Substitutions in a helical minibinder against Deinococcus GrpE

A methionine lies among alanines and valines on a helical face of the target, the nucleotide exchange factor GrpE from Deinococcus. A 69-residue minibinder is modelled against this face, making its contacts through two helices.

Target sequence: MNKHQPHKKDAHKKDEKDVQADAPQQEADETAPEPQADAAQIAALNAEIADLKDKLGRLAADFENYRKRTAQEAAQAQGKGVSQAAEAMMPVYDDLERAMTMGGGDPAKLIPGLQNVQQKLVNIFSGLGLELTGKEGEAFDPQWHEAIQAIPGQHDDVIVQVYQPGFRMGDRMVRPARVIVSKKV

Starting binder sequence: SIIRVFEGYKAEAESMLERAQRRLRQLERREDNGELTEEEALEMSRVQGQIEFLEPFIEKADELIEELQ

Predicted complex (target, then binder):
């Protein structure tokens, strides 16, 4: 059976206890200088370790703040990319609308079919997080709408005609609705 | 015809997707080489966002075109 001491010491460890000693009381005046010289060197090294740990803690906090900022910037950039791609596809809706006004053939059969396809496109957009904005009778809201003309009416700032609908994704505008508003005269 | 309008915009979306995927691969190579700048990291995020929209849009556009035929 081998009884090597497992945790020397270095020691130690002591940690404690009792010790007492601590000593007590300071033997600085009563002990050999070499032990006190070693203790002073250890205390200086421990102070340096504590200082380095404080600096590491501050650097870690600074790095974490940097990481949070760059993650927010990355998320904003990703959202901008989604919006750019979505905006590039908005003309599909507009071209369907134009085809309904300029198409040949029998309007009574063509227009309902085109309206059905346009609704399916709106459903696809809705599944991708896009919502139409701009509807006749709504209050004008510069967050979502762009007034291209104002005409006389009974109320201020009510949408009387939608020239081109807009789209949004949650709180982010992809394209403003271009509208004609009323102004009280 | 309406199918031709949708096929045209689907092809445009596919072209945009291909360009975005190609750019993403270029940026990923720069990242692997330790050459990615902060501005390129933001561009990488932006390109990933474009792909995030375009892939499901093209899939749904395909389904719609098939339904219309």
């Amino acid at each position: 059976m081998n009884k090597h001491q497992p945790h020397k010491k270095d020691a130690h460890k002591k940690d404690e206890k009792d010790v007492q000693a601590d000593a007590p009381q300071q033997e600085a005046d009563e002990t050999a200088p070499e032990p006190q010289a070693d203790a002073a060197q250890i205390a200086a090294l421990n102070a340096e370790i504590a200082d380095l740990k404080d600096k590491l803690g501050r650097l870690a906090a600074d790095f974490e703040n940097y990481r949070k900022r760059t993650a927010q910037e990355a998320a904003q950039a990703q959202g901008k990319g989604v919006s750019q791609a979505a905006e590039a596809m908005m003309p599909v809706y507009d071209d369907l609308e134009r085809a309904m006004t300029m198409g040949g053939g029998d309007p009574a059969k063509l227009i309902p079919g085109l309206q059905n396809v346009q609704q399916k496109l709106v459903n696809i957009f809705s599944g991708l997080g896009l919502e139409l904005t701009g509807k006749e009778g709504e209050a004008f809201d510069p967050q979502w709408h762009e007034a291209i003309q104002a005409i006389p009416g009974q109320h201020d700032d009510v949408i009387v005609q939608v020239y081109q609908p807009g789209f949004r994704m949650g709180d982010r505008m992809v394209r403003p609705a271009r509208v004609i508003v009323s102004k009280k005269v | 015809s309406i199918i031709r309008v949708f096929e045209g915009y689907k092809a445009e979306a596919e072209s945009m997707l291909e360009r975005a995927q190609r750019r993403l691969r270029q940026l990923e190579r720069r990242e692997d080489n330790g050459e990615l700048t902060e501005e390129e990291a933001l561009e990488m995020s932006r390109v990933q966002g474009q792909i995030e929209f375009l892939e499901p849009f093209i899939e749904k556009a395909d389904e719609l075109i098939e339904e219309l035929q």

All structures are computed, and each effect comes from comparing predicted interfaces, with nothing measured. Every step makes a substitution in the incumbent, the best binder so far.

Step 1. Should p.Arg46Tyr be adopted, the target is predicted to be held more tightly. Arginine at this helix 2 position packs only against the target's Gln84, whereas tyrosine also covers Lys80 and Gly81. Glycine leaves an open patch on a helix surface, and a flat ring probably suits that patch better than a flexible, charged chain. The Tyr46 variant becomes the incumbent.

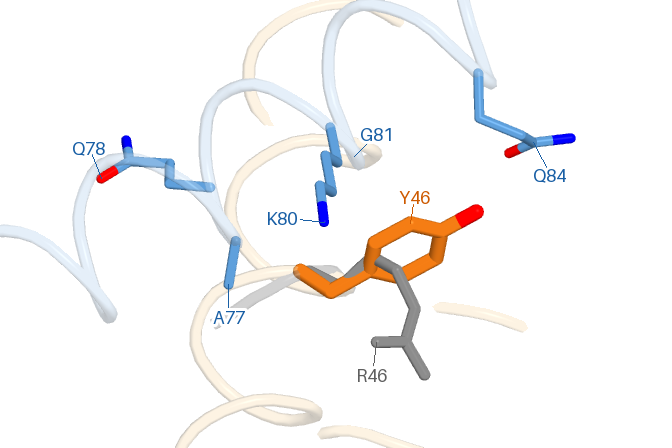
Close-up of p.Arg46Tyr near target Lys80, Gly81 and Gln84, with the old side chain in gray, the new one in orange and the target's residues in blue. Dashes in these pictures mark polar contacts in a single prediction; only those that persist from model to model count as bonds in the text.

Step 2. Once p.Ser45Pro is made, the binder is expected to grip the target about as tightly as the incumbent does. Serine, in helix 2, rests on the target's Ala74 and Gln78. Proline keeps both and adds Ala77, but the binder's Leu42 loses its own contact with that alanine. The exchange may simply cancel out, and proline's usual strain on a helix brings no evident net cost. Ser45 stays.

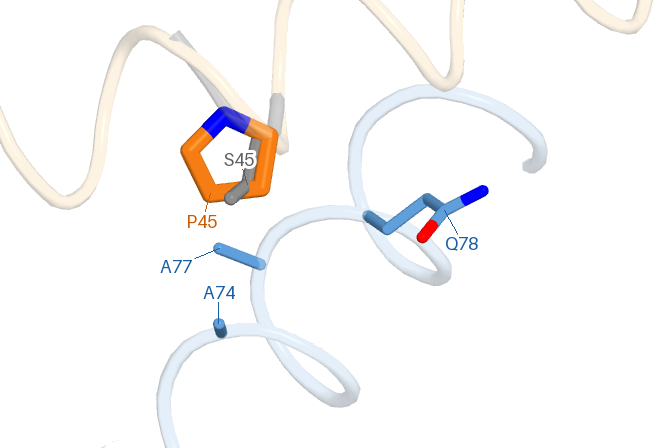
Close-up of p.Ser45Pro with target Ala74, Ala77 and Gln78.

Step 3. With p.Lys60Phe applied, predicted binding is enhanced. Lysine in this part of helix 2 reaches only the target's Ile124, while phenylalanine sits among Val92, Val117, Leu121 and Ile124. The binder's Phe53 and Pro56 also come onto Ile124. Helix 1 adjusts: Ile2 leaves target Leu96 and Leu114, and Phe6 trades target Val117 for Asp95. Filling a nonpolar hollow with a large, uncharged ring appears to outweigh those losses. Phe60 is carried forward.

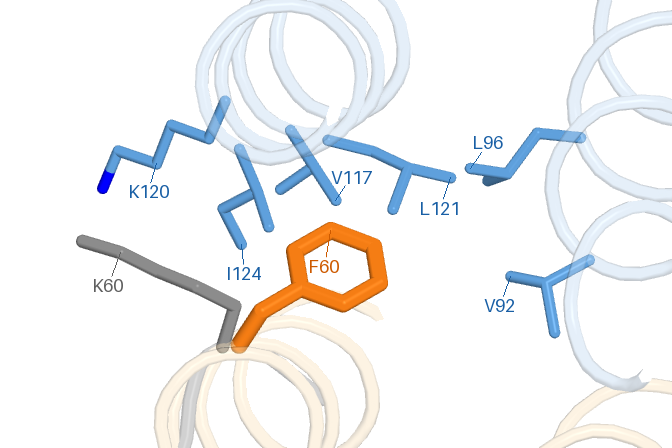
Close-up of p.Lys60Phe, with the old binder laid onto the new pose, among target Val92, Val117, Leu121 and Ile124.

Step 4. Near the end of helix 2, p.Glu67His strengthens modelled binding. In the incumbent, glutamate packs against the target's Gly113 and Val117. Histidine does the same and adds a hydrogen bond to the backbone of Pro112, in a target loop. Its ring can donate a hydrogen bond to a backbone carbonyl, which a charged glutamate cannot, and this is a likely source of the gain. Nearby, binder Phe60 exchanges target Val92 for Lys120, and binder Leu68 loses target Leu114. His67 joins Tyr46 and Phe60 in the incumbent.

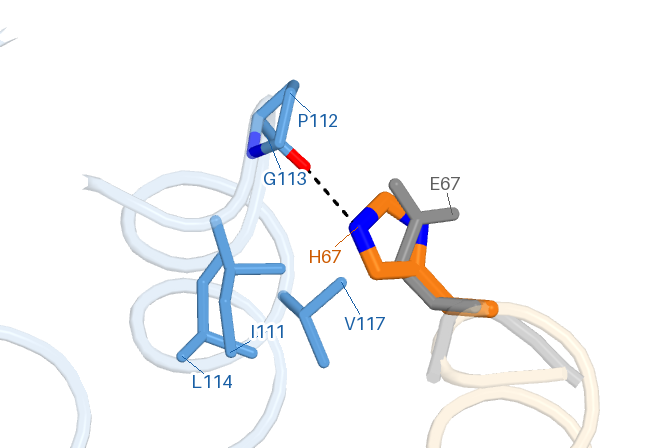
Close-up of p.Glu67His with target Pro112, Gly113 and Val117.

Step 5. Computed comparison places p.Glu38Asp level with the incumbent. Glutamate, early in helix 2, hydrogen-bonds to the target's Tyr66. Aspartate carries the same charge on a shorter arm and hardly reaches that residue. Since the bond disappears without a clear penalty, it probably contributes little, as is common at an interface edge where water competes for polar groups. Glu38 stays.

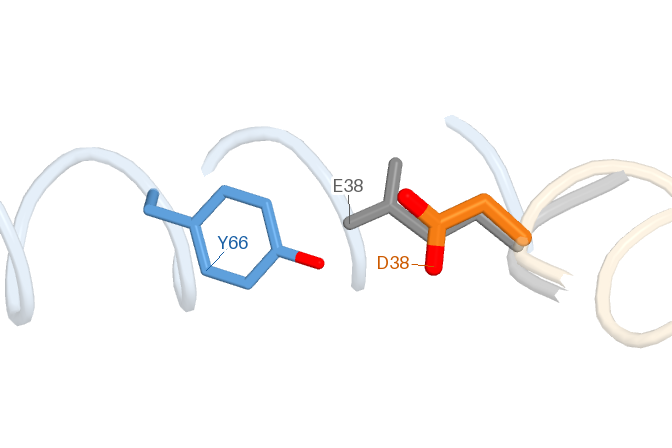
Close-up of p.Glu38Asp with target Tyr66.

Step 6. Should p.Phe53Leu be adopted, the predicted hold on the target weakens. From the middle of helix 2, phenylalanine spans the target's Ala85, Ala86, Met89, Ile124, Phe125 and Leu128. Leucine keeps most of these and picks up Val82, but no longer reaches Met89 or Ile124. Nonpolar character alone seems insufficient, and the pocket apparently needs the breadth of the larger side chain. Phe53 is retained.

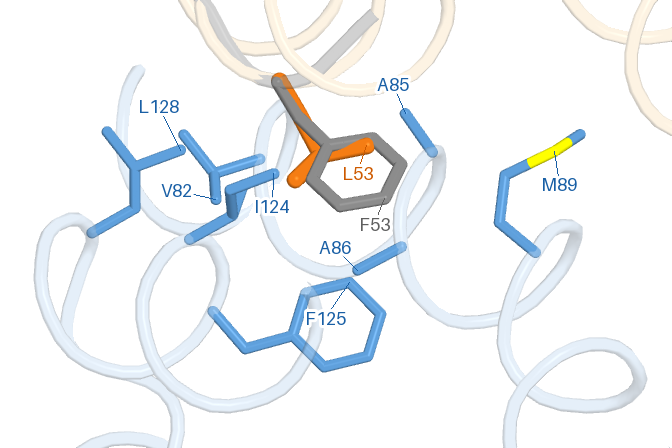
Close-up of p.Phe53Leu with target Val82, Ala85, Ala86, Met89, Ile124, Phe125 and Leu128.

Step 7. Once p.Ala13Phe is made, the modelled binder grips the target far more loosely than the incumbent does. Alanine in helix 1 lies against the target's Met89. Phenylalanine touches Val92 as well, but binder Glu12 loses target Met89, Met16 loses Ala85, and Phe53 loses Ile124. New contacts toward the binder's ends, Ile2 on target Ala99 and Leu68 on target Leu114, do not compensate. The ring probably acts as a wedge where there is room for little more than a methyl group. Ala13 is kept.

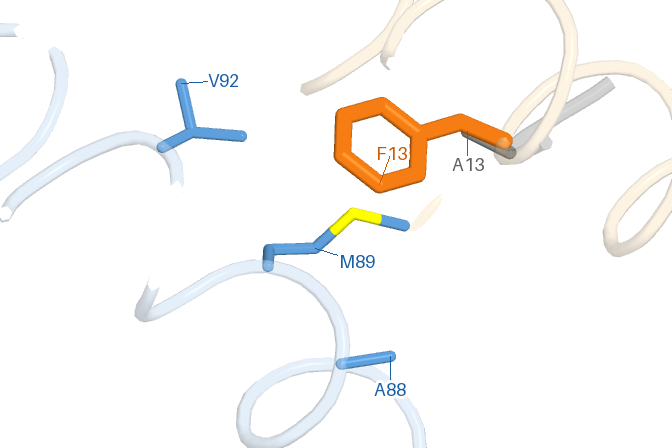
Close-up of p.Ala13Phe with target Ala88, Met89 and Val92.

Step 8. With p.Tyr9Leu applied, binding is predicted to be greatly reduced. Tyrosine in helix 1 lies across the target's Pro91 and Val92 and hydrogen-bonds to Asp95. Leucine contacts Met89 and Val92, giving up both the proline and the hydrogen bond. The pose shifts, and binder Phe6, Glu12 and Phe53 lose target Asp95, Met89 and Ile124, respectively, although binder Tyr46 gains a hydrogen bond to target Gln84. A long side chain with a polar tip may help fix the position of helix 1. Tyr9 stays.

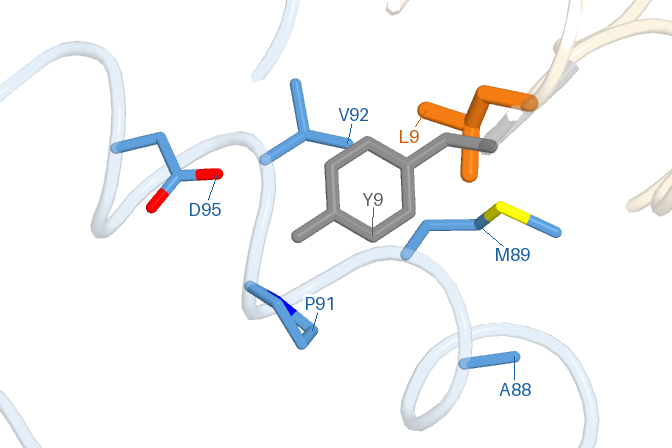
Close-up of p.Tyr9Leu with target Met89, Pro91, Val92 and Asp95.

Step 9. In helix 1, p.Ala13Trp severely weakens predicted binding. Alanine fits against the target's Met89, but with tryptophan the complex cannot be modelled reliably, so there are no new contacts to interpret. Taken with the phenylalanine in step 7, the result suggests that this spot is too cramped for an aromatic ring. The incumbent keeps Ala13.

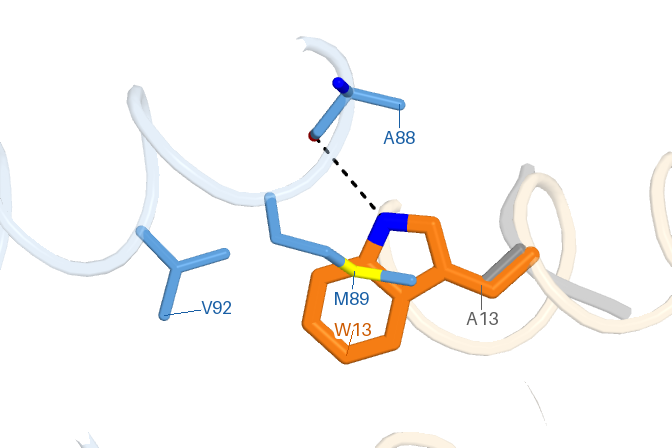
Close-up of p.Ala13Trp with target Ala88, Met89 and Val92.

Step 10. Modelling puts p.Phe53His far below the incumbent. Histidine touches the same target residues as leucine did, gaining Val82 and missing the Met89 and Ile124 that phenylalanine reaches. Binder Glu12 also leaves target Met89, and binder His67 loses its bond to the target loop, while Tyr46 gains one to target Gln84. The larger penalty than with leucine plausibly reflects the added cost of burying polar ring nitrogens in a greasy pocket. Phe53 remains.

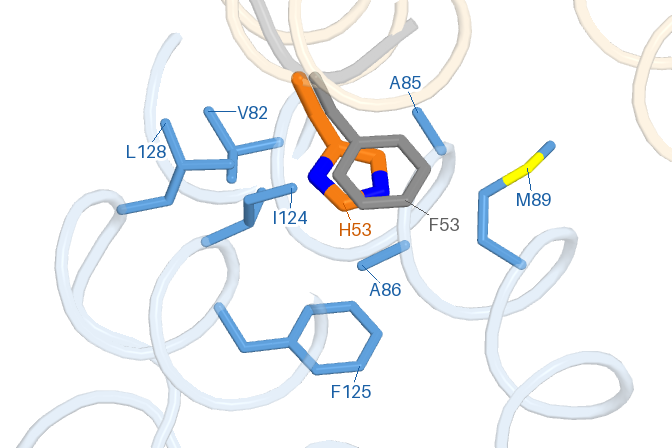
Close-up of p.Phe53His with target Val82, Ala85, Ala86, Met89, Ile124, Phe125 and Leu128.

Step 11. Should p.Glu52Gly be adopted, the target is expected to be held more weakly. Glutamate in helix 2 hydrogen-bonds to the target's Gln78, whereas glycine only grazes Leu128. Binder Phe60 also loses its contact with target Lys120. The missing bond may account for the decline, but glycine also tends to loosen helices, and here it sits next to the binder's Phe53. This step cannot separate the two explanations. Glu52 is kept.

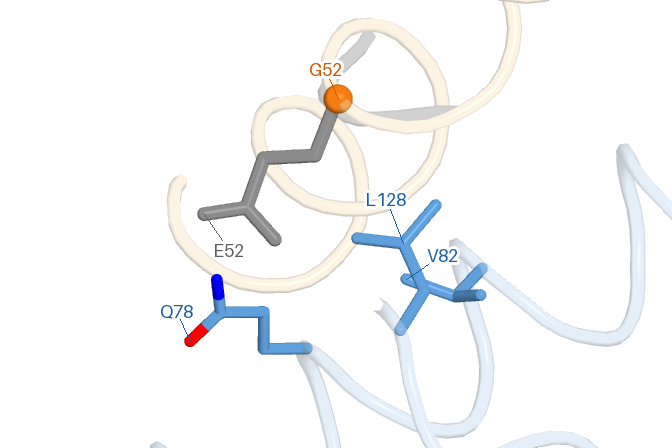
Close-up of p.Glu52Gly with target Gln78, Val82 and Leu128.

Step 12. Once p.Met16Phe is made, the binder's computed grip is looser than the incumbent's. Methionine in helix 1 drapes over the target's Ala85 and Ala88, and phenylalanine keeps only Ala85. Elsewhere, binder Phe60 loses target Lys120, while Tyr9 and Tyr46 make added contact with target Asp95 and Gln84. A flexible chain probably follows this shallow alanine surface better than a rigid ring does. Met16 stays.

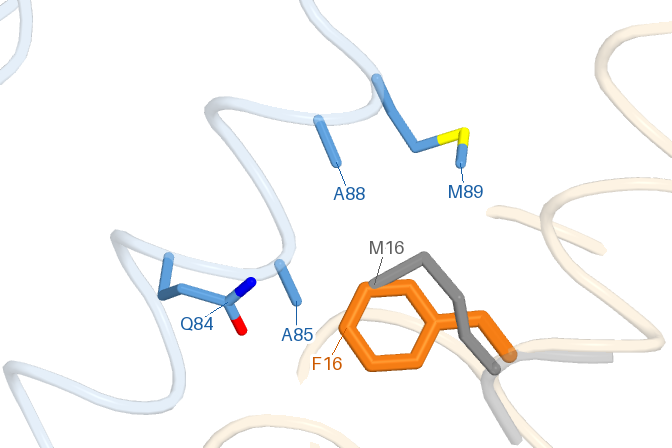
Close-up of p.Met16Phe with target Ala85 and Ala88.

Step 13. With p.Tyr9Arg applied, binding is maintained in the prediction. Like tyrosine, arginine packs against the target's Pro91 and Val92, and it replaces the hydrogen bond to Asp95 with a salt bridge. Set beside the leucine in step 8, this suggests that the position does not require an aromatic ring. What seems to count is enough length to cross the proline and a tip that pairs with the aspartate. With no clear gain, Tyr9 remains.

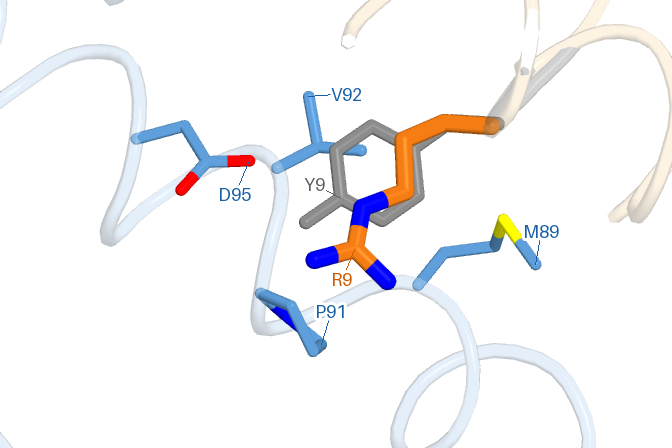
Close-up of p.Tyr9Arg with target Pro91, Val92 and Asp95.

Step 14. In helix 2, p.Tyr46His leaves predicted binding about as it is. Tyrosine in the incumbent covers the target's Ala77, Lys80, Gly81 and Gln84. Histidine covers the first three and hydrogen-bonds to Gln84, while binder Gln50 loses its own bond to that glutamine. Either ring lies over the glycine, which supports the inference from step 1 that a flat side chain suits this patch. Tyr46 is retained.

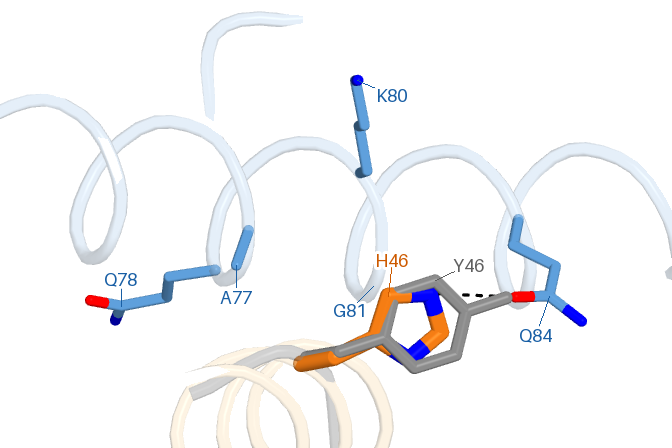
Close-up of p.Tyr46His with target Ala77, Lys80, Gly81 and Gln84.

Step 15. The computed binding of p.Ser45Tyr is on a par with that of the incumbent. Serine now touches only the target's Ala74, and tyrosine extends the contact to Gln78. Serine, proline and tyrosine all fare similarly despite their different shapes, so this helix 2 position probably lies at a rim where extra contact is worth little. Ser45 stays.

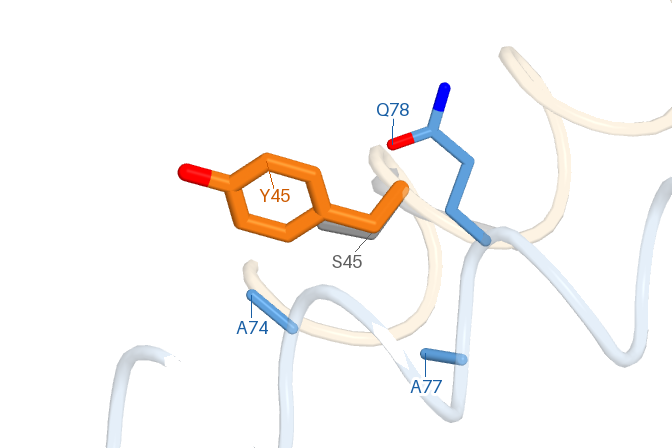
Close-up of p.Ser45Tyr with target Ala74, Ala77 and Gln78.

Step 16. Should p.Phe60Met be adopted, the modelled hold on the target is weaker. Methionine touches the same target residues as phenylalanine, namely Val117, Lys120, Leu121 and Ile124, so its own contacts do not explain the drop. Farther along helix 2, however, binder Leu64 loses target Leu96, and His67 loses both Gly113 and the bond to Pro112 in the target loop. The rigid ring may fill the hollow more fully and help seat this end of the helix. Phe60 is kept.

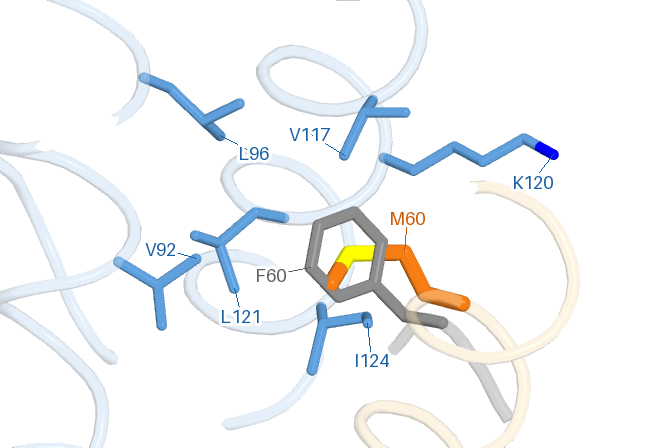
Close-up of p.Phe60Met with target Val117, Lys120, Leu121 and Ile124.

The best design overall carries p.Arg46Tyr, p.Lys60Phe and p.Glu67His, all in helix 2. It is predicted to bind far better than the starting binder, and its interface is modelled with confidence.

Final binder sequence: SIIRVFEGYKAEAESMLERAQRRLRQLERREDNGELTEEEALEMSYVQGQIEFLEPFIEFADELIEHLQ

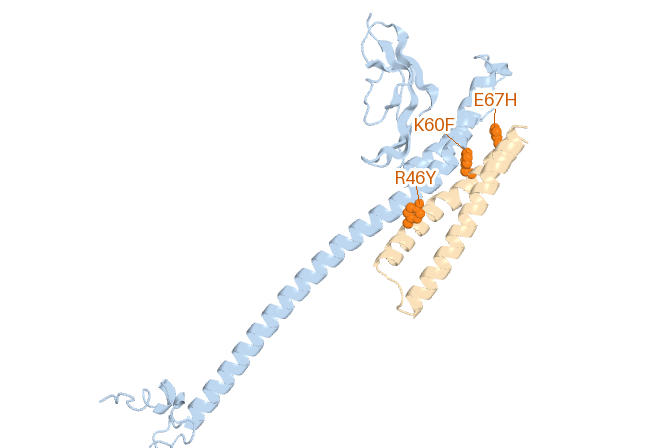
The whole final complex, with the target in pale blue, the binder in pale orange and the side chains that differ from the start as orange spheres.

For this target, the predictions favor a helix 2 anchored by large nonpolar rings: binder Phe53 reaching between target Met89 and Ile124, and binder Phe60 against target Val117, Leu121 and Ile124. On either side, they favor a flat ring at binder position 46, tyrosine or histidine, over target Gly81, and histidine at position 67 bonding to the target's loop backbone. In helix 1, they favor a long side chain with a polar tip at position 9, tyrosine or arginine, to meet target Asp95, a small residue at 13 against target Met89, and flexible methionine at 16. Binder positions 38 and 45 appear tolerant of the changes tried.

The predictions weigh most heavily against aromatic bulk at binder position 13, a short nonpolar chain at 9 and a polar ring at 53. They also disfavor leucine at 53, methionine at 60, phenylalanine at 16 and glycine in place of Glu52.